Student: The target is an antitoxin, with this sequence: MTNHDRIMIDPAICHGKPVVKGTRVPVSIVVGSLAGGMGFEEVQREYDLTQDDIRAALAFAGALVNDESFHLLRGAA

The starting binder is an antibody Fv: VH: EVQLVQSGAEVKKPGSSVKVSCKASGGTLVDYAVSWVRQAPGQGLEWMGVIDPDFGELNYAQKFQGRVTITADESTSTAYMELSSLRSEDTAVYYCARVRGRYEYSGFAYWGQGTLVTVSS VL: NFMLTQPHSVSESPGKTVTISCTRSSGSIGDYYVQWYQQRPGSAPTTVIYEDDKRPSGVPDRFSGSIDSSSNSASLTISGLKTEDEADYYCQSLGGSPLQYVFGGGTKLTVL

Where do they meet?

Tutor: Every structure and outcome here comes from computation, not measurement. Numbering runs sequentially along each chain, and binder residues are marked heavy or light.

The site is mostly loops. Heavy Tyr103 and Tyr105, in CDR-H3, hydrogen-bond backbone to backbone with target Arg24 and Gly22, respectively. Heavy Asp52 forms a salt bridge with that arginine. Light Tyr32 touches target Met8 and hydrogen-bonds to Asp10, while light Leu99 rests against target Ile13.

Student: How does predicted affinity respond to heavy Tyr105→Pro + Ser106→Thr?

Tutor: It falls sharply, so the start remains the current lead. Heavy Tyr105 lies against target Ile13 and Gly22 through Arg24, while heavy Ser106 grazes Gly22. The mutant cannot be placed reliably. Proline lacks a backbone NH and may disrupt the pairing with target Gly22, though neither change is tested alone.

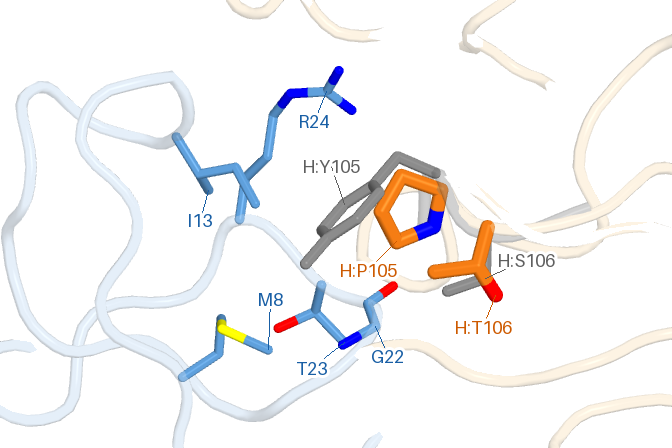
Heavy Tyr105→Pro + Ser106→Thr overlaid on the earlier pose, with old side chains gray, new ones orange and target residues, including Ile13, Gly22 and Arg24, blue. Each close-up shows one of several predicted models, with close polar atoms joined by dashes; the text counts only contacts that most of the models share.

Student: Would ordering heavy Phe55→Asp + heavy Glu104→Ser + light Ser97→Phe give me a better predicted binder?

Tutor: Yes, and it becomes the current lead. In CDR-L3, light Phe97 meets target Pro11 and Ala12, where serine had no lasting contact. Heavy position 55 gives up its packing against target Arg24, but neighbouring heavy Asp54 gains a salt bridge to it. Heavy Ser104 skims target Gly22 and Thr23, without the glutamate's approach to Arg24 and Asp48. New nonpolar contact and better-placed charge could both contribute.

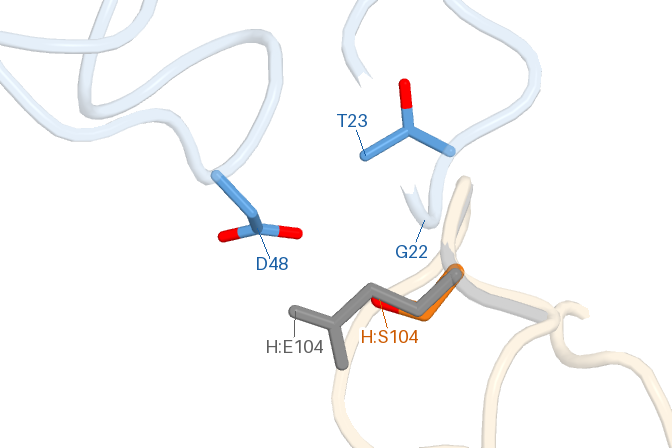
Heavy Glu104→Ser beside target Gly22, Thr23 and Asp48.

Student: Is heavy Ala33→Met + Tyr105→Ile predicted to bind worse than the current lead?

Tutor: No, better, and this mutant takes over as the current lead. In CDR-H1, heavy Met33 reaches target Arg24, which alanine did not, and heavy Pro53 now lies against it too. Heavy Ile105 keeps the tyrosine's backbone bond and packing, and also presses on target Gly22. A snugger fit around this loop is plausible, but the credit is shared.

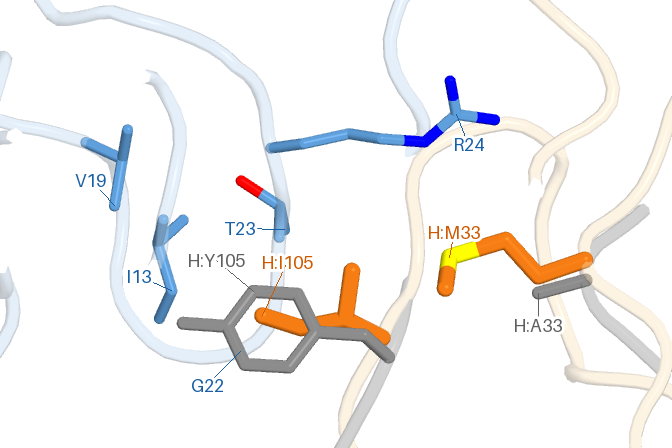
Heavy Ala33→Met + Tyr105→Ile with target Ile13, Gly22, Thr23 and Arg24.

Student: What happens to predicted affinity with heavy Tyr103→Ile + light Gly30→Tyr + light Tyr33→Thr?

Tutor: It drops steeply. In the current lead, heavy Tyr103 covers target Val25 and Tyr47. In CDR-L1, the light Gly30 backbone hydrogen-bonds to target Lys21, and light Tyr33 covers Lys21 and Gly22. No dependable arrangement emerges for the mutant, so blaming the lost rings is only a guess.

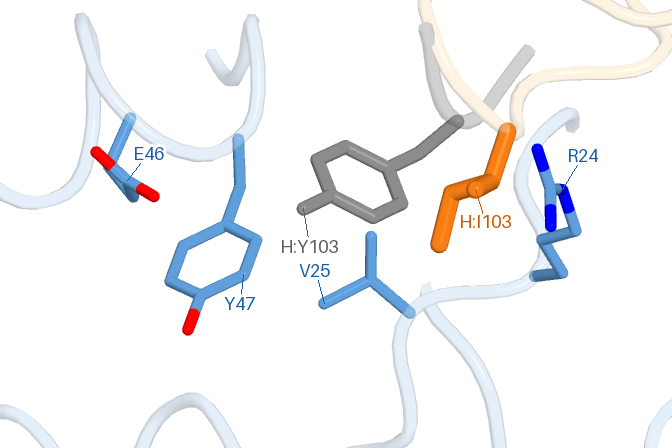
Heavy Tyr103→Ile overlaid on the earlier pose, near target Arg24, Val25 and Tyr47.

Student: Should I expect a better binder from heavy Arg102→Trp + light Lys54→Ile?

Tutor: No, a much worse one is predicted. Heavy Trp102 keeps the backbone hydrogen bond to target Arg24, and light position 54, in CDR-L2, loses only a faint touch on target Thr50. However, the binder shifts, and heavy Pro53 comes away from target Arg24. The bulky tryptophan may be hard to accommodate.

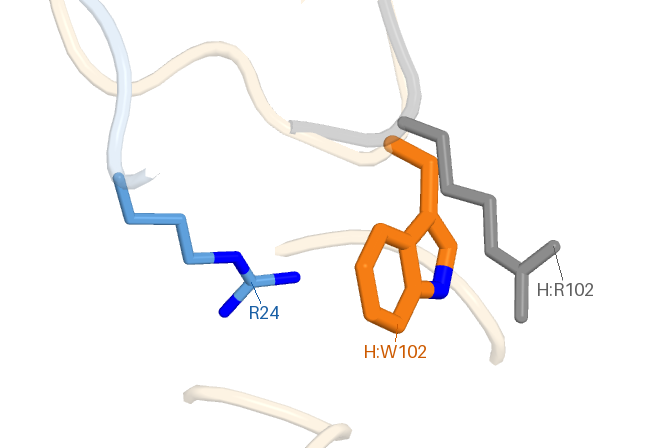
Heavy Arg102→Trp beside target Arg24.

Student: Is heavy Met33→Ala + Tyr103→Gly + Ser104→Tyr a weaker binder in the predictions?

Tutor: Yes, far weaker, with no trustworthy placement. The changes remove side chains that meet target Arg24, Val25 and Tyr47, and put a large ring where serine just brushes target Gly22 and Thr23. Lost packing, a looser loop or crowding could each be responsible.

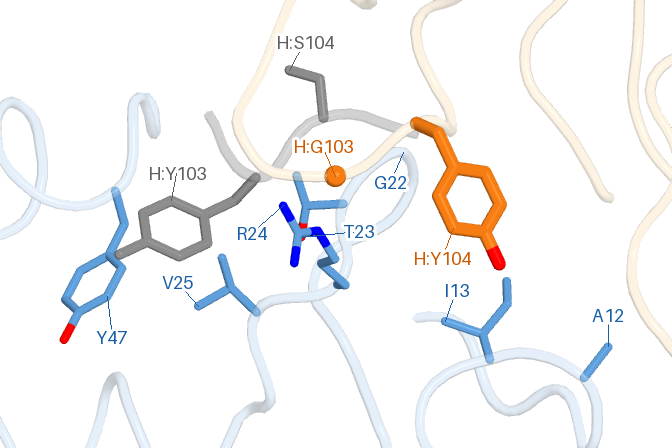
Heavy Tyr103→Gly + Ser104→Tyr overlaid on the earlier pose, near target Gly22 through Val25 and Tyr47.

Student: Describe the predicted effect of light Gly30→Pro + Tyr32→Lys + Tyr33→Leu.

Tutor: Predicted affinity falls. Light Pro30 loses the backbone bond to target Lys21. Light Lys32 leaves target Met8 and Asp10 for Lys21, while light Leu33 leaves target Lys21 and Gly22 for Met8. The exchange seems a poor substitute for the original hydrogen bonds and aromatic packing.

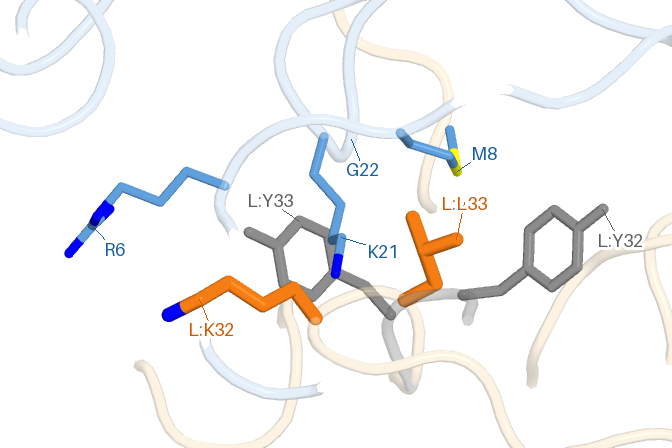
Light Tyr32→Lys + Tyr33→Leu near target Met8, Lys21 and Gly22, with the old binder overlaid on the new pose.

Student: Would light Asp31→Thr + Phe97→Asn buy me stronger predicted binding?

Tutor: No, about the same, so the current lead stays. Light Thr31 settles against target Met8, which aspartate only grazed. Light Asn97 keeps target Ala12 but loses Pro11, and heavy Pro53 slips off target Arg24. The gain may offset the losses.

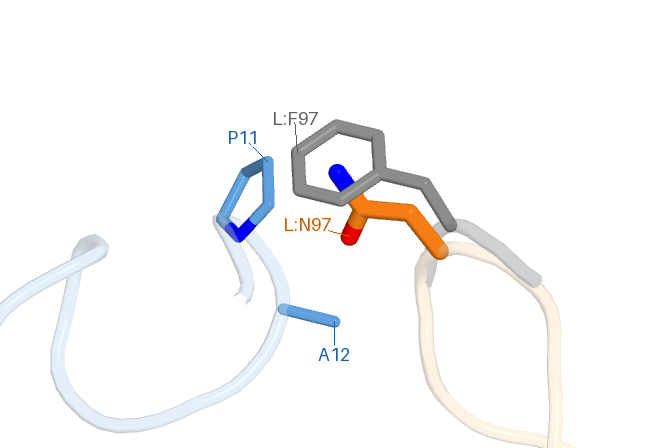
Light Phe97→Asn beside target Pro11 and Ala12.

Student: Does heavy Asp52→Ile + light Leu99→Arg weaken modelled binding?

Tutor: Yes, greatly. In CDR-H2, heavy Ile52 touches target Arg24 but cannot form the salt bridge, and heavy Met33 loses its contact there. Light Arg99 only skims target Ala12 and Ile13, where leucine fitted closely. Both changes look mismatched: a hydrocarbon facing a charge, and a charge facing a nonpolar patch.

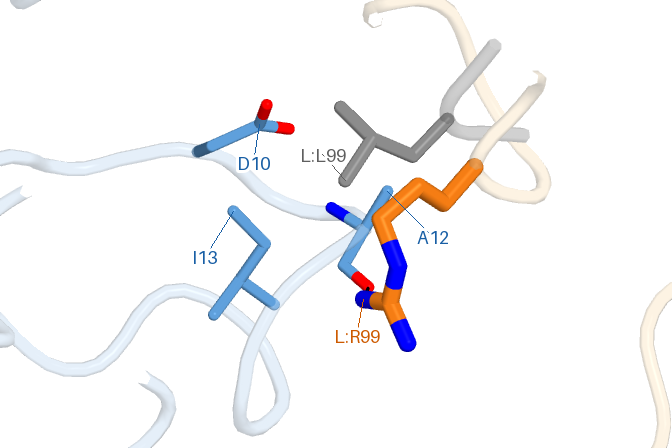
Light Leu99→Arg with target Asp10, Ala12 and Ile13.

Student: Where does predicted affinity go with heavy Met33→Ala + Tyr103→Phe?

Tutor: Far down, and the mutant has no convincing placement. It lacks the methionine beside target Arg24 and the hydroxyl of the ring facing target Val25 and Tyr47. Earlier designs dock with heavy Ala33, which casts suspicion on the missing hydroxyl, but the contacts show no specific role for it.

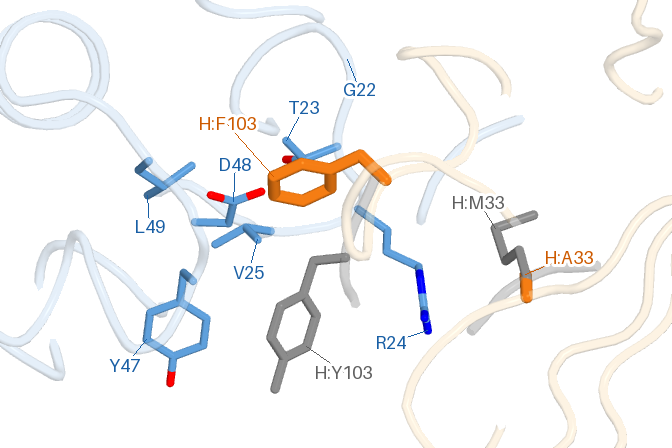
Heavy Met33→Ala + Tyr103→Phe overlaid on the earlier pose, near target Arg24, Val25 and Tyr47.

Student: If I order light Gly30→Pro + Asp31→Glu + Tyr33→Val, can I expect a better binder?

Tutor: No, it is predicted to be worse. Light Pro30 keeps the backbone bond to target Lys21, light Glu31 remains peripheral, and light Val33 still meets target Lys21 and Gly22. That lysine even gains a backbone hydrogen bond from light Tyr32 and a salt bridge with light Asp52. These contacts do not explain the decline.

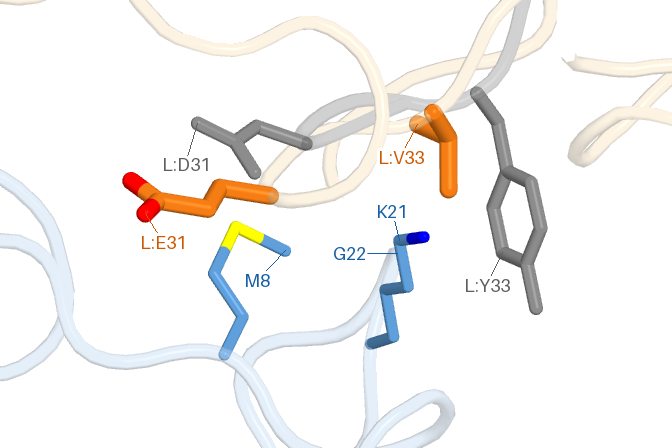
Light Asp31→Glu + Tyr33→Val with target Met8, Lys21 and Gly22.

Student: Is heavy Arg102→Gln + light Tyr33→Arg expected to bind less well?

Tutor: Yes, much less well. Heavy Gln102 loses the backbone bond to target Arg24, and light Arg33 hardly reaches target Lys21 and Gly22, which tyrosine covered. Both chains appear to loosen their hold on the same loop.

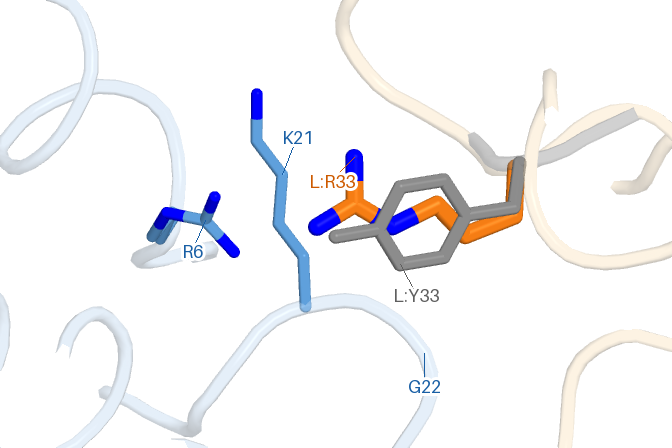
Light Tyr33→Arg near target Arg6, Lys21 and Gly22.

Student: What does light Tyr33→Arg + Gly96→Ala do to predicted affinity?

Tutor: It falls a long way. Light Arg33 gives up the tyrosine's packing and sits near target Arg6, where repulsion is likely. Light position 96 trades a slight touch on target Ala12 for one on Asp10, and light Phe97 and Leu99 lose their packing on Ala12, suggesting that CDR-L3 is disturbed too.

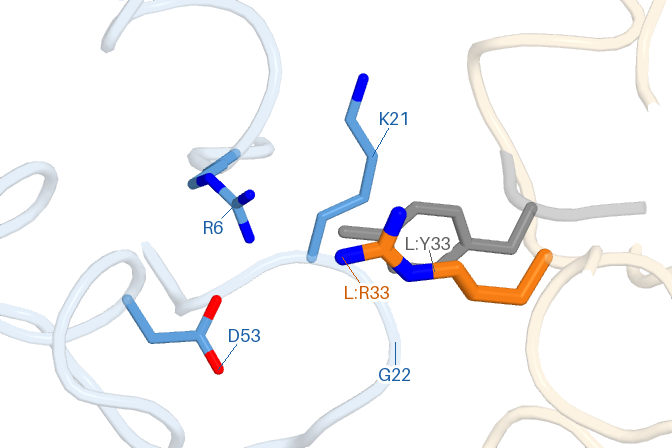
Light Tyr33→Arg with target Arg6, Lys21, Gly22 and Asp53.

Student: Would heavy Pro53→Ala + light Tyr33→Arg give me a better predicted binder?

Tutor: No, a far worse one. Target Arg24 loses both the packing from heavy Pro53 and the salt bridge from heavy Asp54. Light Arg33 touches target Lys21 but again lies near Arg6. Every mutant carrying this arginine fares badly, so positive charge probably suits the spot poorly, although it never appears alone.

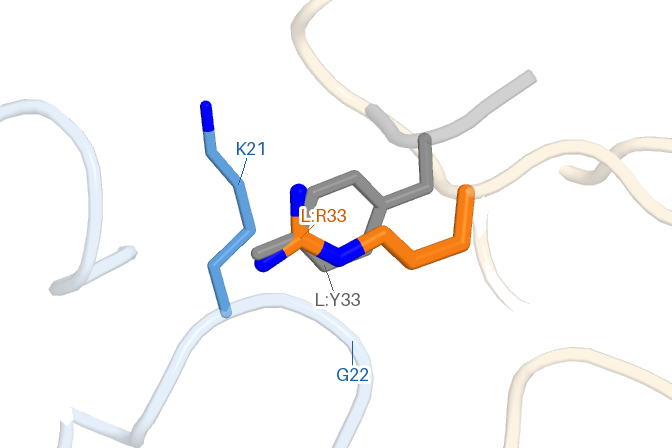
Light Tyr33→Arg beside target Lys21 and Gly22.

Student: Is computed binding worse with heavy Ile105→Val + light Phe97→Ser?

Tutor: Yes, it is worse. Heavy Val105 keeps the backbone bond and the packing along target Gly22 through Arg24, but no longer reaches Ile13. Light Ser97 loses target Pro11 and only brushes Ala12, which light Leu99 also releases. The smaller side chains seem to leave this nonpolar patch underfilled.

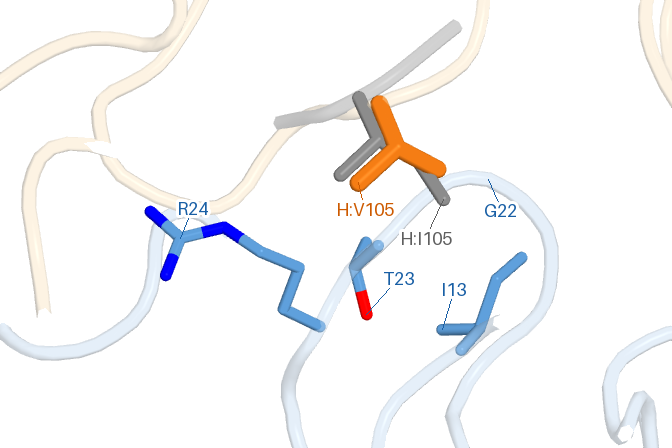
Heavy Ile105→Val with target Ile13, Gly22, Thr23 and Arg24.

Student: How does predicted affinity move with heavy Tyr103→Phe + light Gly96→Gln?

Tutor: It drops heavily, and the mutant's position is uncertain. The ring facing target Val25 and Tyr47 again lacks its hydroxyl, strengthening the suspicion that tyrosine matters. But glutamine could also crowd the place where light Gly96 grazes target Ala12.

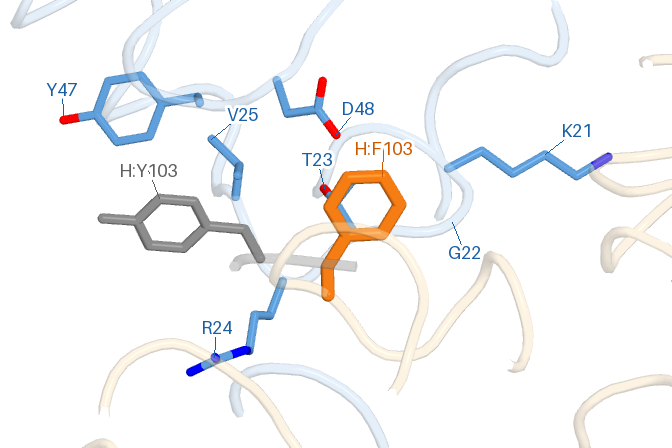
Heavy Tyr103→Phe overlaid on the earlier pose, near target Arg24, Val25, Tyr47 and Asp48.

Student: Would ordering light Asp31→Val + Pro98→Phe improve predicted binding?

Tutor: No, it comes out far worse, with no reliable docking. Light Asp31 only skims target Met8 and Lys21, as light Pro98 does target Ala12, so direct contacts explain little. Altered loop shape is one possibility.

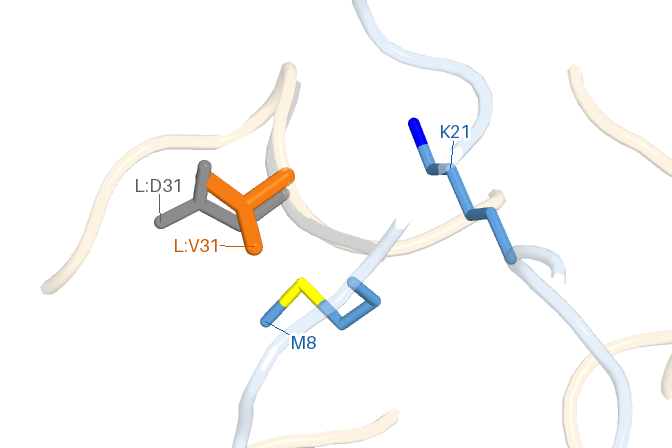
Light Asp31→Val overlaid on the earlier pose, near target Met8 and Lys21.

Student: Which design is best overall?

Tutor: The one carrying heavy Ala33→Met + Phe55→Asp + Glu104→Ser + Tyr105→Ile, with light Ser97→Phe. It is predicted to bind far better than the start, with moderate confidence in its interface. Its sequence is: VH: EVQLVQSGAEVKKPGSSVKVSCKASGGTLVDYMVSWVRQAPGQGLEWMGVIDPDDGELNYAQKFQGRVTITADESTSTAYMELSSLRSEDTAVYYCARVRGRYSISGFAYWGQGTLVTVSS VL: NFMLTQPHSVSESPGKTVTISCTRSSGSIGDYYVQWYQQRPGSAPTTVIYEDDKRPSGVPDRFSGSIDSSSNSASLTISGLKTEDEADYYCQSLGGFPLQYVFGGGTKLTVL

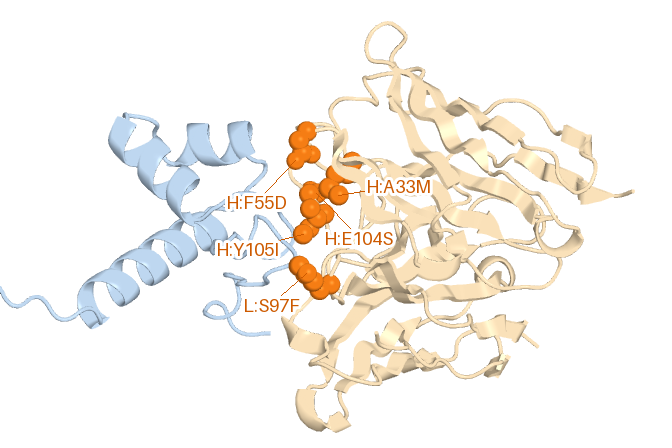
The whole final complex, with the target pale blue, the binder pale orange and side chains that differ from the start as orange spheres.

Student: What does this target want from a binder?

Tutor: Since the changes come in groups, individual preferences are inferred. The predictions favor surrounding target Arg24 with acidic heavy Asp52 and Asp54, plus packing from heavy Met33 and Pro53. They favor a CDR-H3 that hydrogen-bonds to target Gly22 and Arg24, keeping heavy Arg102, a small heavy Ser104, heavy Tyr103 against target Val25 and Tyr47, and heavy Ile105 reaching target Ile13.

They also favor light Tyr32 at target Met8 and Asp10, light Gly30 and Tyr33 at target Lys21, and nonpolar light Phe97 and Leu99 over target Pro11 through Ile13, although light Asn97 does about as well alongside light Thr31.

They disfavor arginine at light 33 or 99, proline at heavy 105, losing the acid at heavy 52, and replacing heavy Tyr103, even with phenylalanine.